Q: What is the starting design, and how does it sit on its target?

The target, an NlpC/P60 family protein from Paenibacillus: MGTPYKFGSKSGNTKSFDCSSFTQYLFEQAGISIPRSSKEQSTFGTYVPRSELKPGDLVFFYSPVHHVALYIGNGKILHTYGEPGVTINDLNSGWWDEHYTTARRVIKQ

The binder, a nanobody: EVQLVESGGGVVQPGGSLRLSCVASRIDSDLFAMAWYRQTPGNQRDWLATIIMPSVTMYADSVKGRFTVSRDNAKNTVYLQMNSLRPEDTALYYCRDETNDYWGQGTLVTVSS

Here is the predicted structure of the unmutated complex.
């Protein structure tokens, strides 16, 4: 758990992701367009109270917002700080709990 | 309303394998975030695995390395491949649409020694 996850082929690939381009990429694979920046993503879709988070929701951090992660269930978030790192962290303790701001649901129920 | 139907349960010896299927019957289901749970009598349903489109997967520690969740979008189906089954895996297995909070009716898996 927390083991580094390689996303996208490293062989011959120089692409890098910041936090919001990573979430944009994930949703693009599902055929869903979301805004480029974490600030814009933080007002896209429908507001989700923290107690109602579901896998696939976007979670935003800092005030003003400048970081975004994908909620993957069970208190875990999936995100990246650039190439080629993708990291899983605990939302409900430590740094990410302390800097949580808001969440959005992109897909309609 | 999404209707989810699990299948593939049965009786298997310890160390055996089974593949469970979960078919969504409504054409408007996107299967965006789907999960497998199991339940033994008198207990709450335990989460086992989640798959989020495009293909993000996560597993409970008790099944990691033995169970694999996958999907076939053309068949509107999510699978749970269960290997190295143990008697404690005996349970009623449910799929759930995590986005819409729909449950299937369950399929029984019995691992008898």
């Amino acid at each position: 758990m927390g083991t580094p996850y390689k996303f996208g082929s490293k062989s011959g690939n120089t692409k890098s992701f910041d936090c919001s381009s990573f979430t944009q990429y994930l949703f693009e694979q599902a055929g869903i367009s979301i805004p480029r920046s974490s600030k814009e993503q933080s007002t896209f879709g429908t507001y989700v109270p923290r107690s109602e988070l579901k896998p696939g929701d976007l979670v935003f951090f800092y005030s003003p917002v400048h970081h975004v992660a994908l909620y993957i269930g069970n208190g875990k978030i999936l995100h990246t700080y650039g190439e080629p790192g993708v990291t899983i962290n605990d939302l409900n303790s430590g740094w990410w709990d302390e800097h949580y701001t808001t969440a959005r649901r992109v897909i309609k129920q | 309303e999404v209707q989810l139907v699990e299948s593939g349960g049965g009786v298997v010896q310890p160390g055996g394998s089974l593949r469970l299927s979960c078919v969504a019957s409504r054409i408007d289901s996107d299967l965006f975030a789907m999960a497998w749970y199991r339940q033994t009598p008198g207990n709450q349903r335990d989460w086992l695995a989640t798959i989020i489109m495009p293909s993000v997967t996560m597993y409970a520690d008790s099944v990691k390395g033995r169970f694999t969740v996958s999907r076939d979008n053309a068949k509107n189906t999510v699978y749970l491949q269960m290997n190295s089954l143990r008697p404690e895996d005996t349970a009623l297995y449910y799929c759930r649409d995590e986005t819409n909070d729909y449950w299937g009716q369950g399929t029984l898996v019995t691992v008898s020694s």

A: Structures and outcomes here are computed, not measured, with each effect drawn from a comparison of predicted interfaces. Numbering is sequential along each chain, not by an antibody scheme.

In the nanobody's CDR1, F32 lies against target F27, G56 and I107, and A33 against P55. In CDR2, I52 meets target P55 and I72, P54 meets Q29, V56 meets L78, and M58 spans I72 and K76. Framework W47 rests on target N74. In CDR3, E98 touches target P55, T99 touches I107 and makes a backbone hydrogen bond to K54, and D101 forms a salt bridge with that same lysine.

This design is the first incumbent, the best so far. Each mutant is made from the incumbent and compared with it.

Q: What does F32Y+E98S do?

A: It is predicted to bind far worse, and no reliable pose emerges. The added hydroxyl at 32 may suit the nonpolar target F27 and I107 poorly, while serine has less reach toward P55. Either mutation could be responsible.

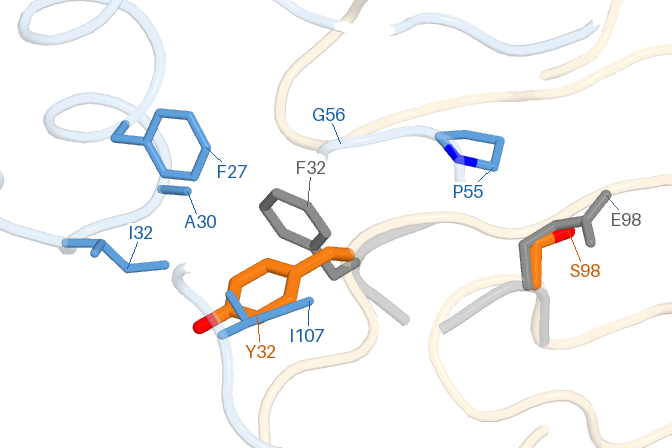
F32Y+E98S near target F27, P55 and I107, with old side chains gray, new ones orange and target residues blue. Dashes in these pictures mark polar contacts in a single prediction; some don't hold up in repeat predictions, and the text doesn't count them.

Q: What about D101N?

A: The calculation strongly disfavors it. Asparagine keeps aspartate's shape but drops its charge, and the salt bridge to target K54 gives way to a hydrogen bond with K76. That new partner seems a poor substitute for K54.

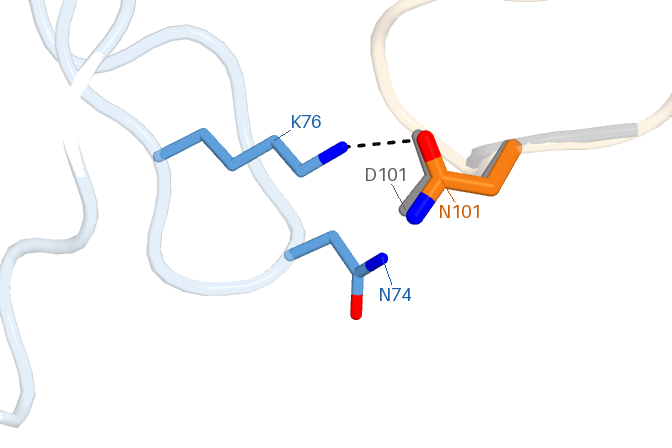
D101N with target N74 and K76.

Q: How does I52M+D101F fare?

A: Predicted affinity is far lower, with the binder's placement uncertain. Flexible methionine replaces the branched isoleucine against target P55 and I72, and phenylalanine cannot form a salt bridge to K54. Their effects cannot be separated.

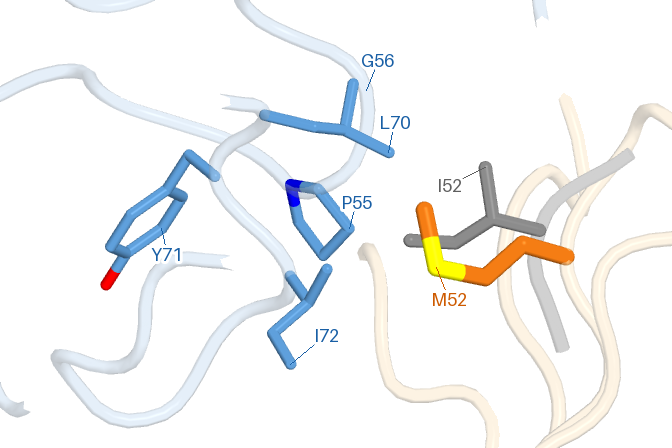
I52M with target P55, G56 and I72.

Q: And E98D+D101N?

A: The pair is predicted to destabilize the complex greatly, leaving no trustworthy pose. Aspartate shortens the side chain beside target P55, but D101N is already very costly alone, so this says little about position 98.

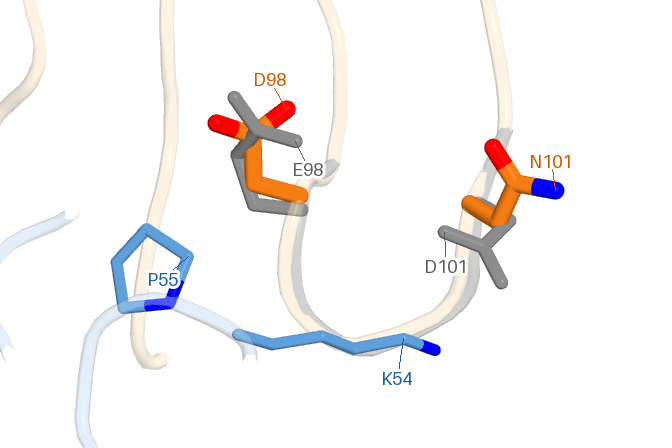
E98D+D101N overlaid on the incumbent's pose, near target K54 and P55.

Q: What happens with I52Q, in CDR2?

A: It is expected to hurt badly, and the model finds no convincing placement. Isoleucine offers a hydrocarbon surface to target P55 and I72. A polar amide there would plausibly shed water without gaining a hydrogen-bond partner.

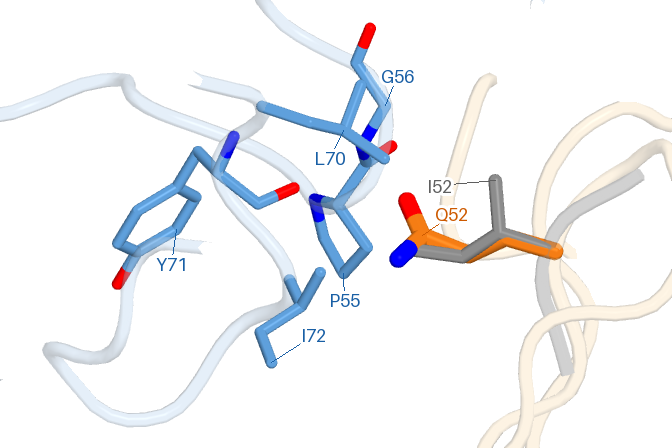
I52Q overlaid on the incumbent's pose, near target P55, L70 and I72.

Q: What comes of T99K+D101K?

A: This mutant is predicted to bind much worse and has no dependable pose. Two positive side chains replace the residues that engage target K54, itself positive. Repulsion is a reasonable guess, as is loss of threonine's fit against I107.

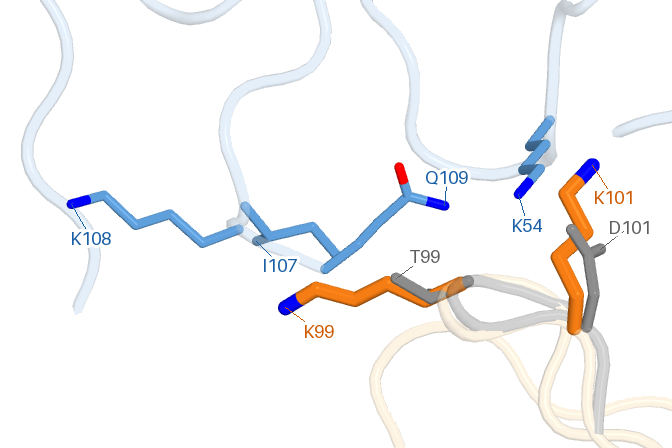
T99K+D101K overlaid on the incumbent's pose, near target K54, I107 and Q109.

Q: What about N100D+D101S?

A: Predicted affinity is lower, and the binder shifts. Position 100 trades a faint contact with target Q109 for a hydrogen bond to N74, while S101 leaves K54 and only grazes K76. Moving the negative charge one residue along apparently does not replace the link to K54.

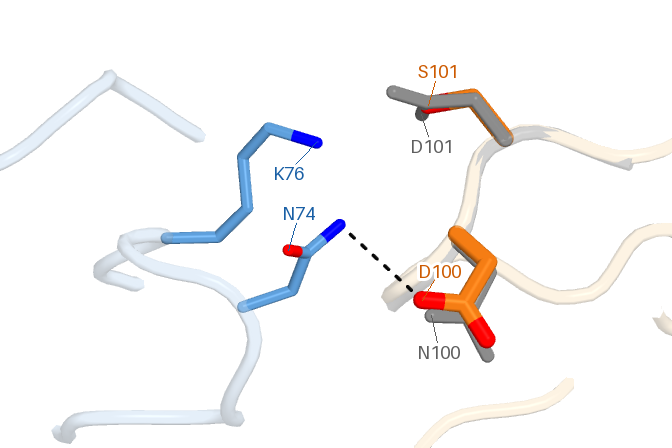
N100D+D101S with target N74 and K76.

Q: How does V56L+D101Y come out?

A: It is heavily disfavored by the calculation, with no clear pose. Leucine adds bulk beside target L78, and tyrosine removes the charge that pairs with K54. The latter could suffice, so leucine's own effect is unknown.

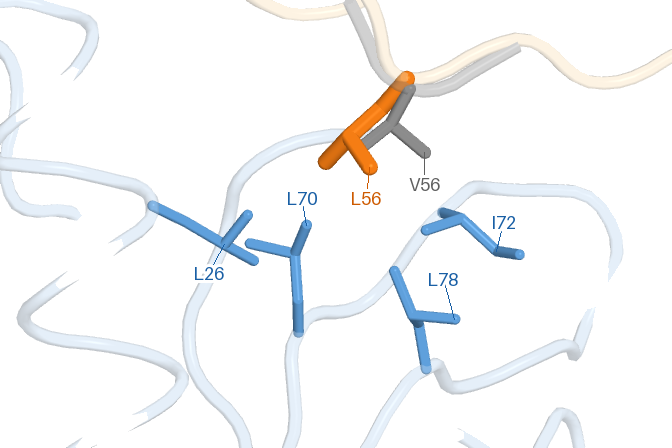
V56L overlaid on the incumbent's pose, near target L26, L70 and L78.

Q: And D101A alone?

A: It is predicted to bind worse. Alanine cannot bond to target K54 and makes no lasting contact at all. The binder repositions and its T99 meets target N74, which suggests that the K54 link helps hold CDR3 in place.

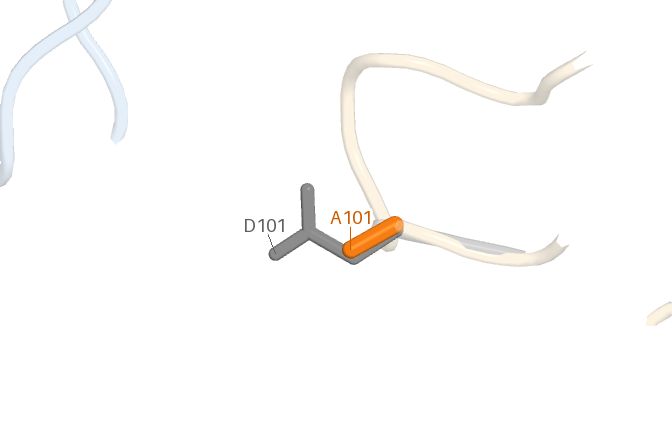
D101A, with no target residue near enough to be drawn.

Q: What does E98A+D101G do?

A: A large drop in affinity is predicted, and the pose is unresolved. Both acidic side chains go, one from beside target P55 and the other from K54. Glycine may also loosen the loop, though neither mutation can be singled out.

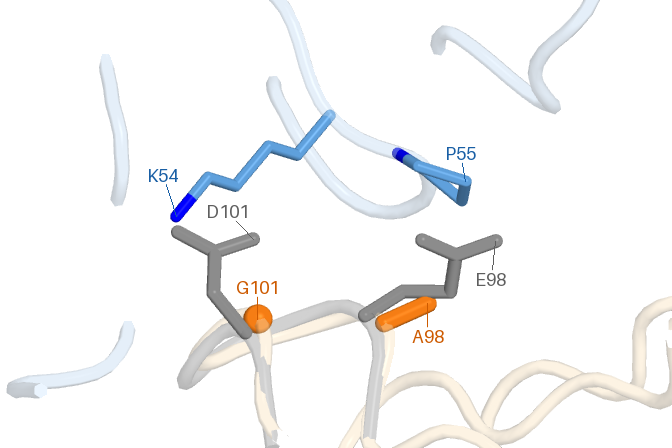
E98A+D101G overlaid on the incumbent's pose, near target K54 and P55.

Q: What about M58S, in CDR2?

A: It is predicted to bind far better and becomes the incumbent. Methionine lies across target I72 and K76, whereas serine only brushes I72, and the pose shifts. Lost contact does not itself explain a gain, but the smaller side chain may let the binder settle more comfortably. In the new pose, binder P54 and V56 also reach target L26.

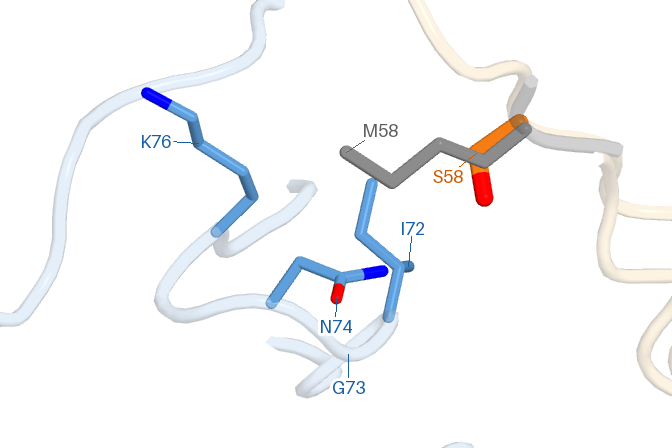
M58S with target I72, N74 and K76.

Q: How does V56K+T99S fare?

A: The calculation disfavors it by a wide margin and gives no reliable pose. Lysine brings a charge to where valine meets the nonpolar target L26 and L78. Serine could in principle keep the backbone hydrogen bonds to K54 and Q109, but lacks threonine's methyl group for packing near I107. Both may contribute.

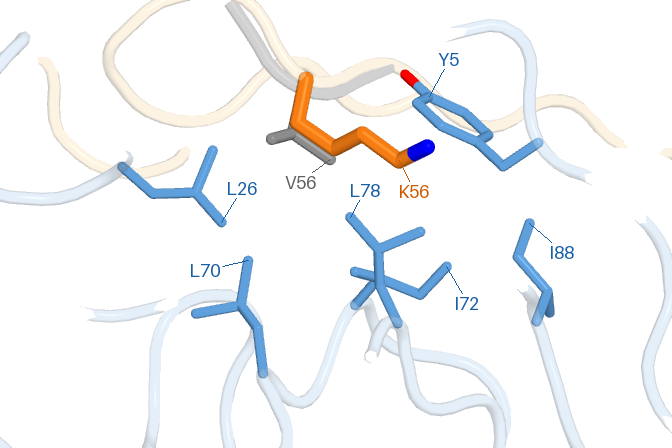
V56K overlaid on the incumbent's pose, near target L26, L70 and L78.

Q: And P54N+D101S?

A: Predicted affinity is about unchanged, so the incumbent stays. Binder position 54 exchanges proline's packing against target L26 and Q29 for a hydrogen bond to the Q29 backbone. S101 replaces the salt bridge with a hydrogen bond to target K54, unlike in N100D+D101S. Keeping a polar link to that lysine may matter more than the charge itself, though the two mutations could also be offsetting each other.

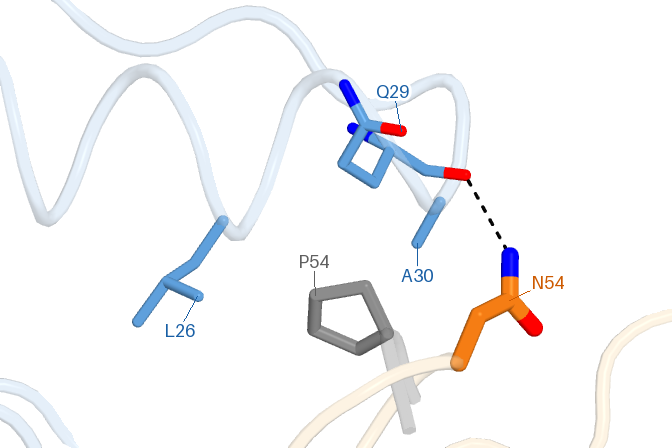
P54N with target L26, Q29 and A30.

Q: What happens with F32Y+I52F?

A: It is predicted to destabilize the complex severely. Y32 keeps target I107 but moves from F27 and G56 to A30 and I32. F52 keeps P55 and G56, leaves I72, and gains F27, L70 and I107. The pose shifts, and binder T50 loses target P55, P54 loses Q29, and T99 loses its backbone bond to K54. The two larger side chains seem to gain local contact at the expense of the overall fit.

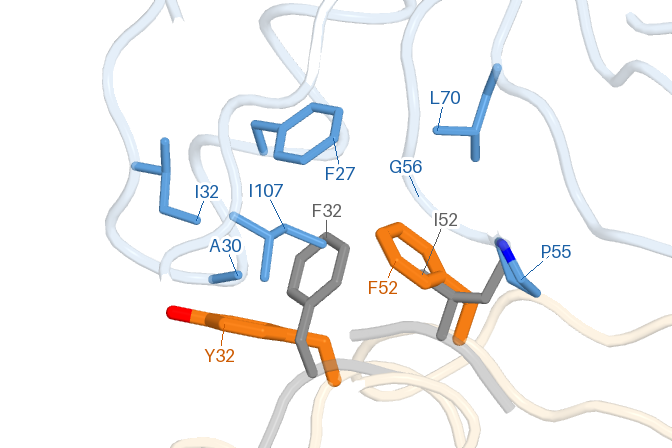
F32Y+I52F with target F27, A30, I32, P55, L70 and I107.

Q: What about T57R, in CDR2?

A: Binding is predicted to stay much the same, and the incumbent is kept. T57 has a backbone hydrogen bond to target Y5, while arginine only skims Y5 and G8. That bond appears to contribute little.

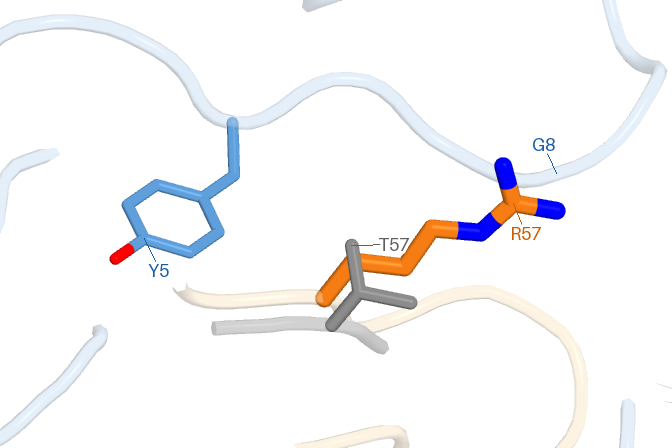
T57R with target Y5 and G8.

Q: And T57R+N100L?

A: The calculation favors this mutant, which becomes the incumbent. R57 loses the bond to target Y5 and has no persistent contact, and binder T50 comes away from target P55. L100, however, rests against target Q109, which asparagine hardly reaches. Since T57R alone is neutral, the gain probably comes from leucine covering the glutamine's hydrocarbon portion, although N100L is not tested by itself.

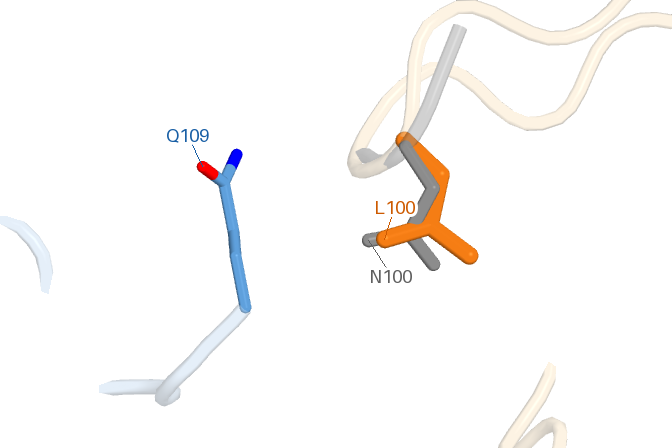
N100L with target Q109.

Q: Which design is best overall?

A: The one carrying T57R+M58S+N100L, which has a confidently modelled interface and is predicted to bind far better than the start.

Its sequence: EVQLVESGGGVVQPGGSLRLSCVASRIDSDLFAMAWYRQTPGNQRDWLATIIMPSVRSYADSVKGRFTVSRDNAKNTVYLQMNSLRPEDTALYYCRDETLDYWGQGTLVTVSS

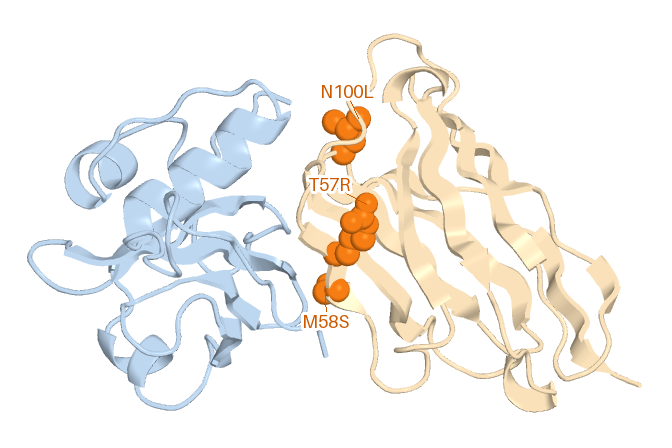
The final complex, with the target pale blue, the binder pale orange and side chains that differ from the start as orange spheres.

Q: What does this target want from a binder?

A: The predictions favor close-fitting nonpolar side chains over target L26, F27, A30, P55, L70, I72, L78 and I107. Binder F32, A33, I52, M53, P54 and V56 supply them, with W47 and E98 adding contact at target N74 and P55. The evidence is most direct for I52, as the others change only in pairs or not at all.

They also favor holding target K54 through the T99 backbone and a polar partner at 101. Aspartate is the best-supported choice, while serine is tolerated alongside P54N, where it still bonds to the lysine. Small serine is preferred to methionine at 58, leucine at 100 appears useful against target Q109, and 57 accepts threonine or arginine.

The predictions argue against glutamine at 52, enlarging 32 and 52 together, lysine in the combinations tried at 56, 99 and 101, and changes that cut position 101 off from target K54.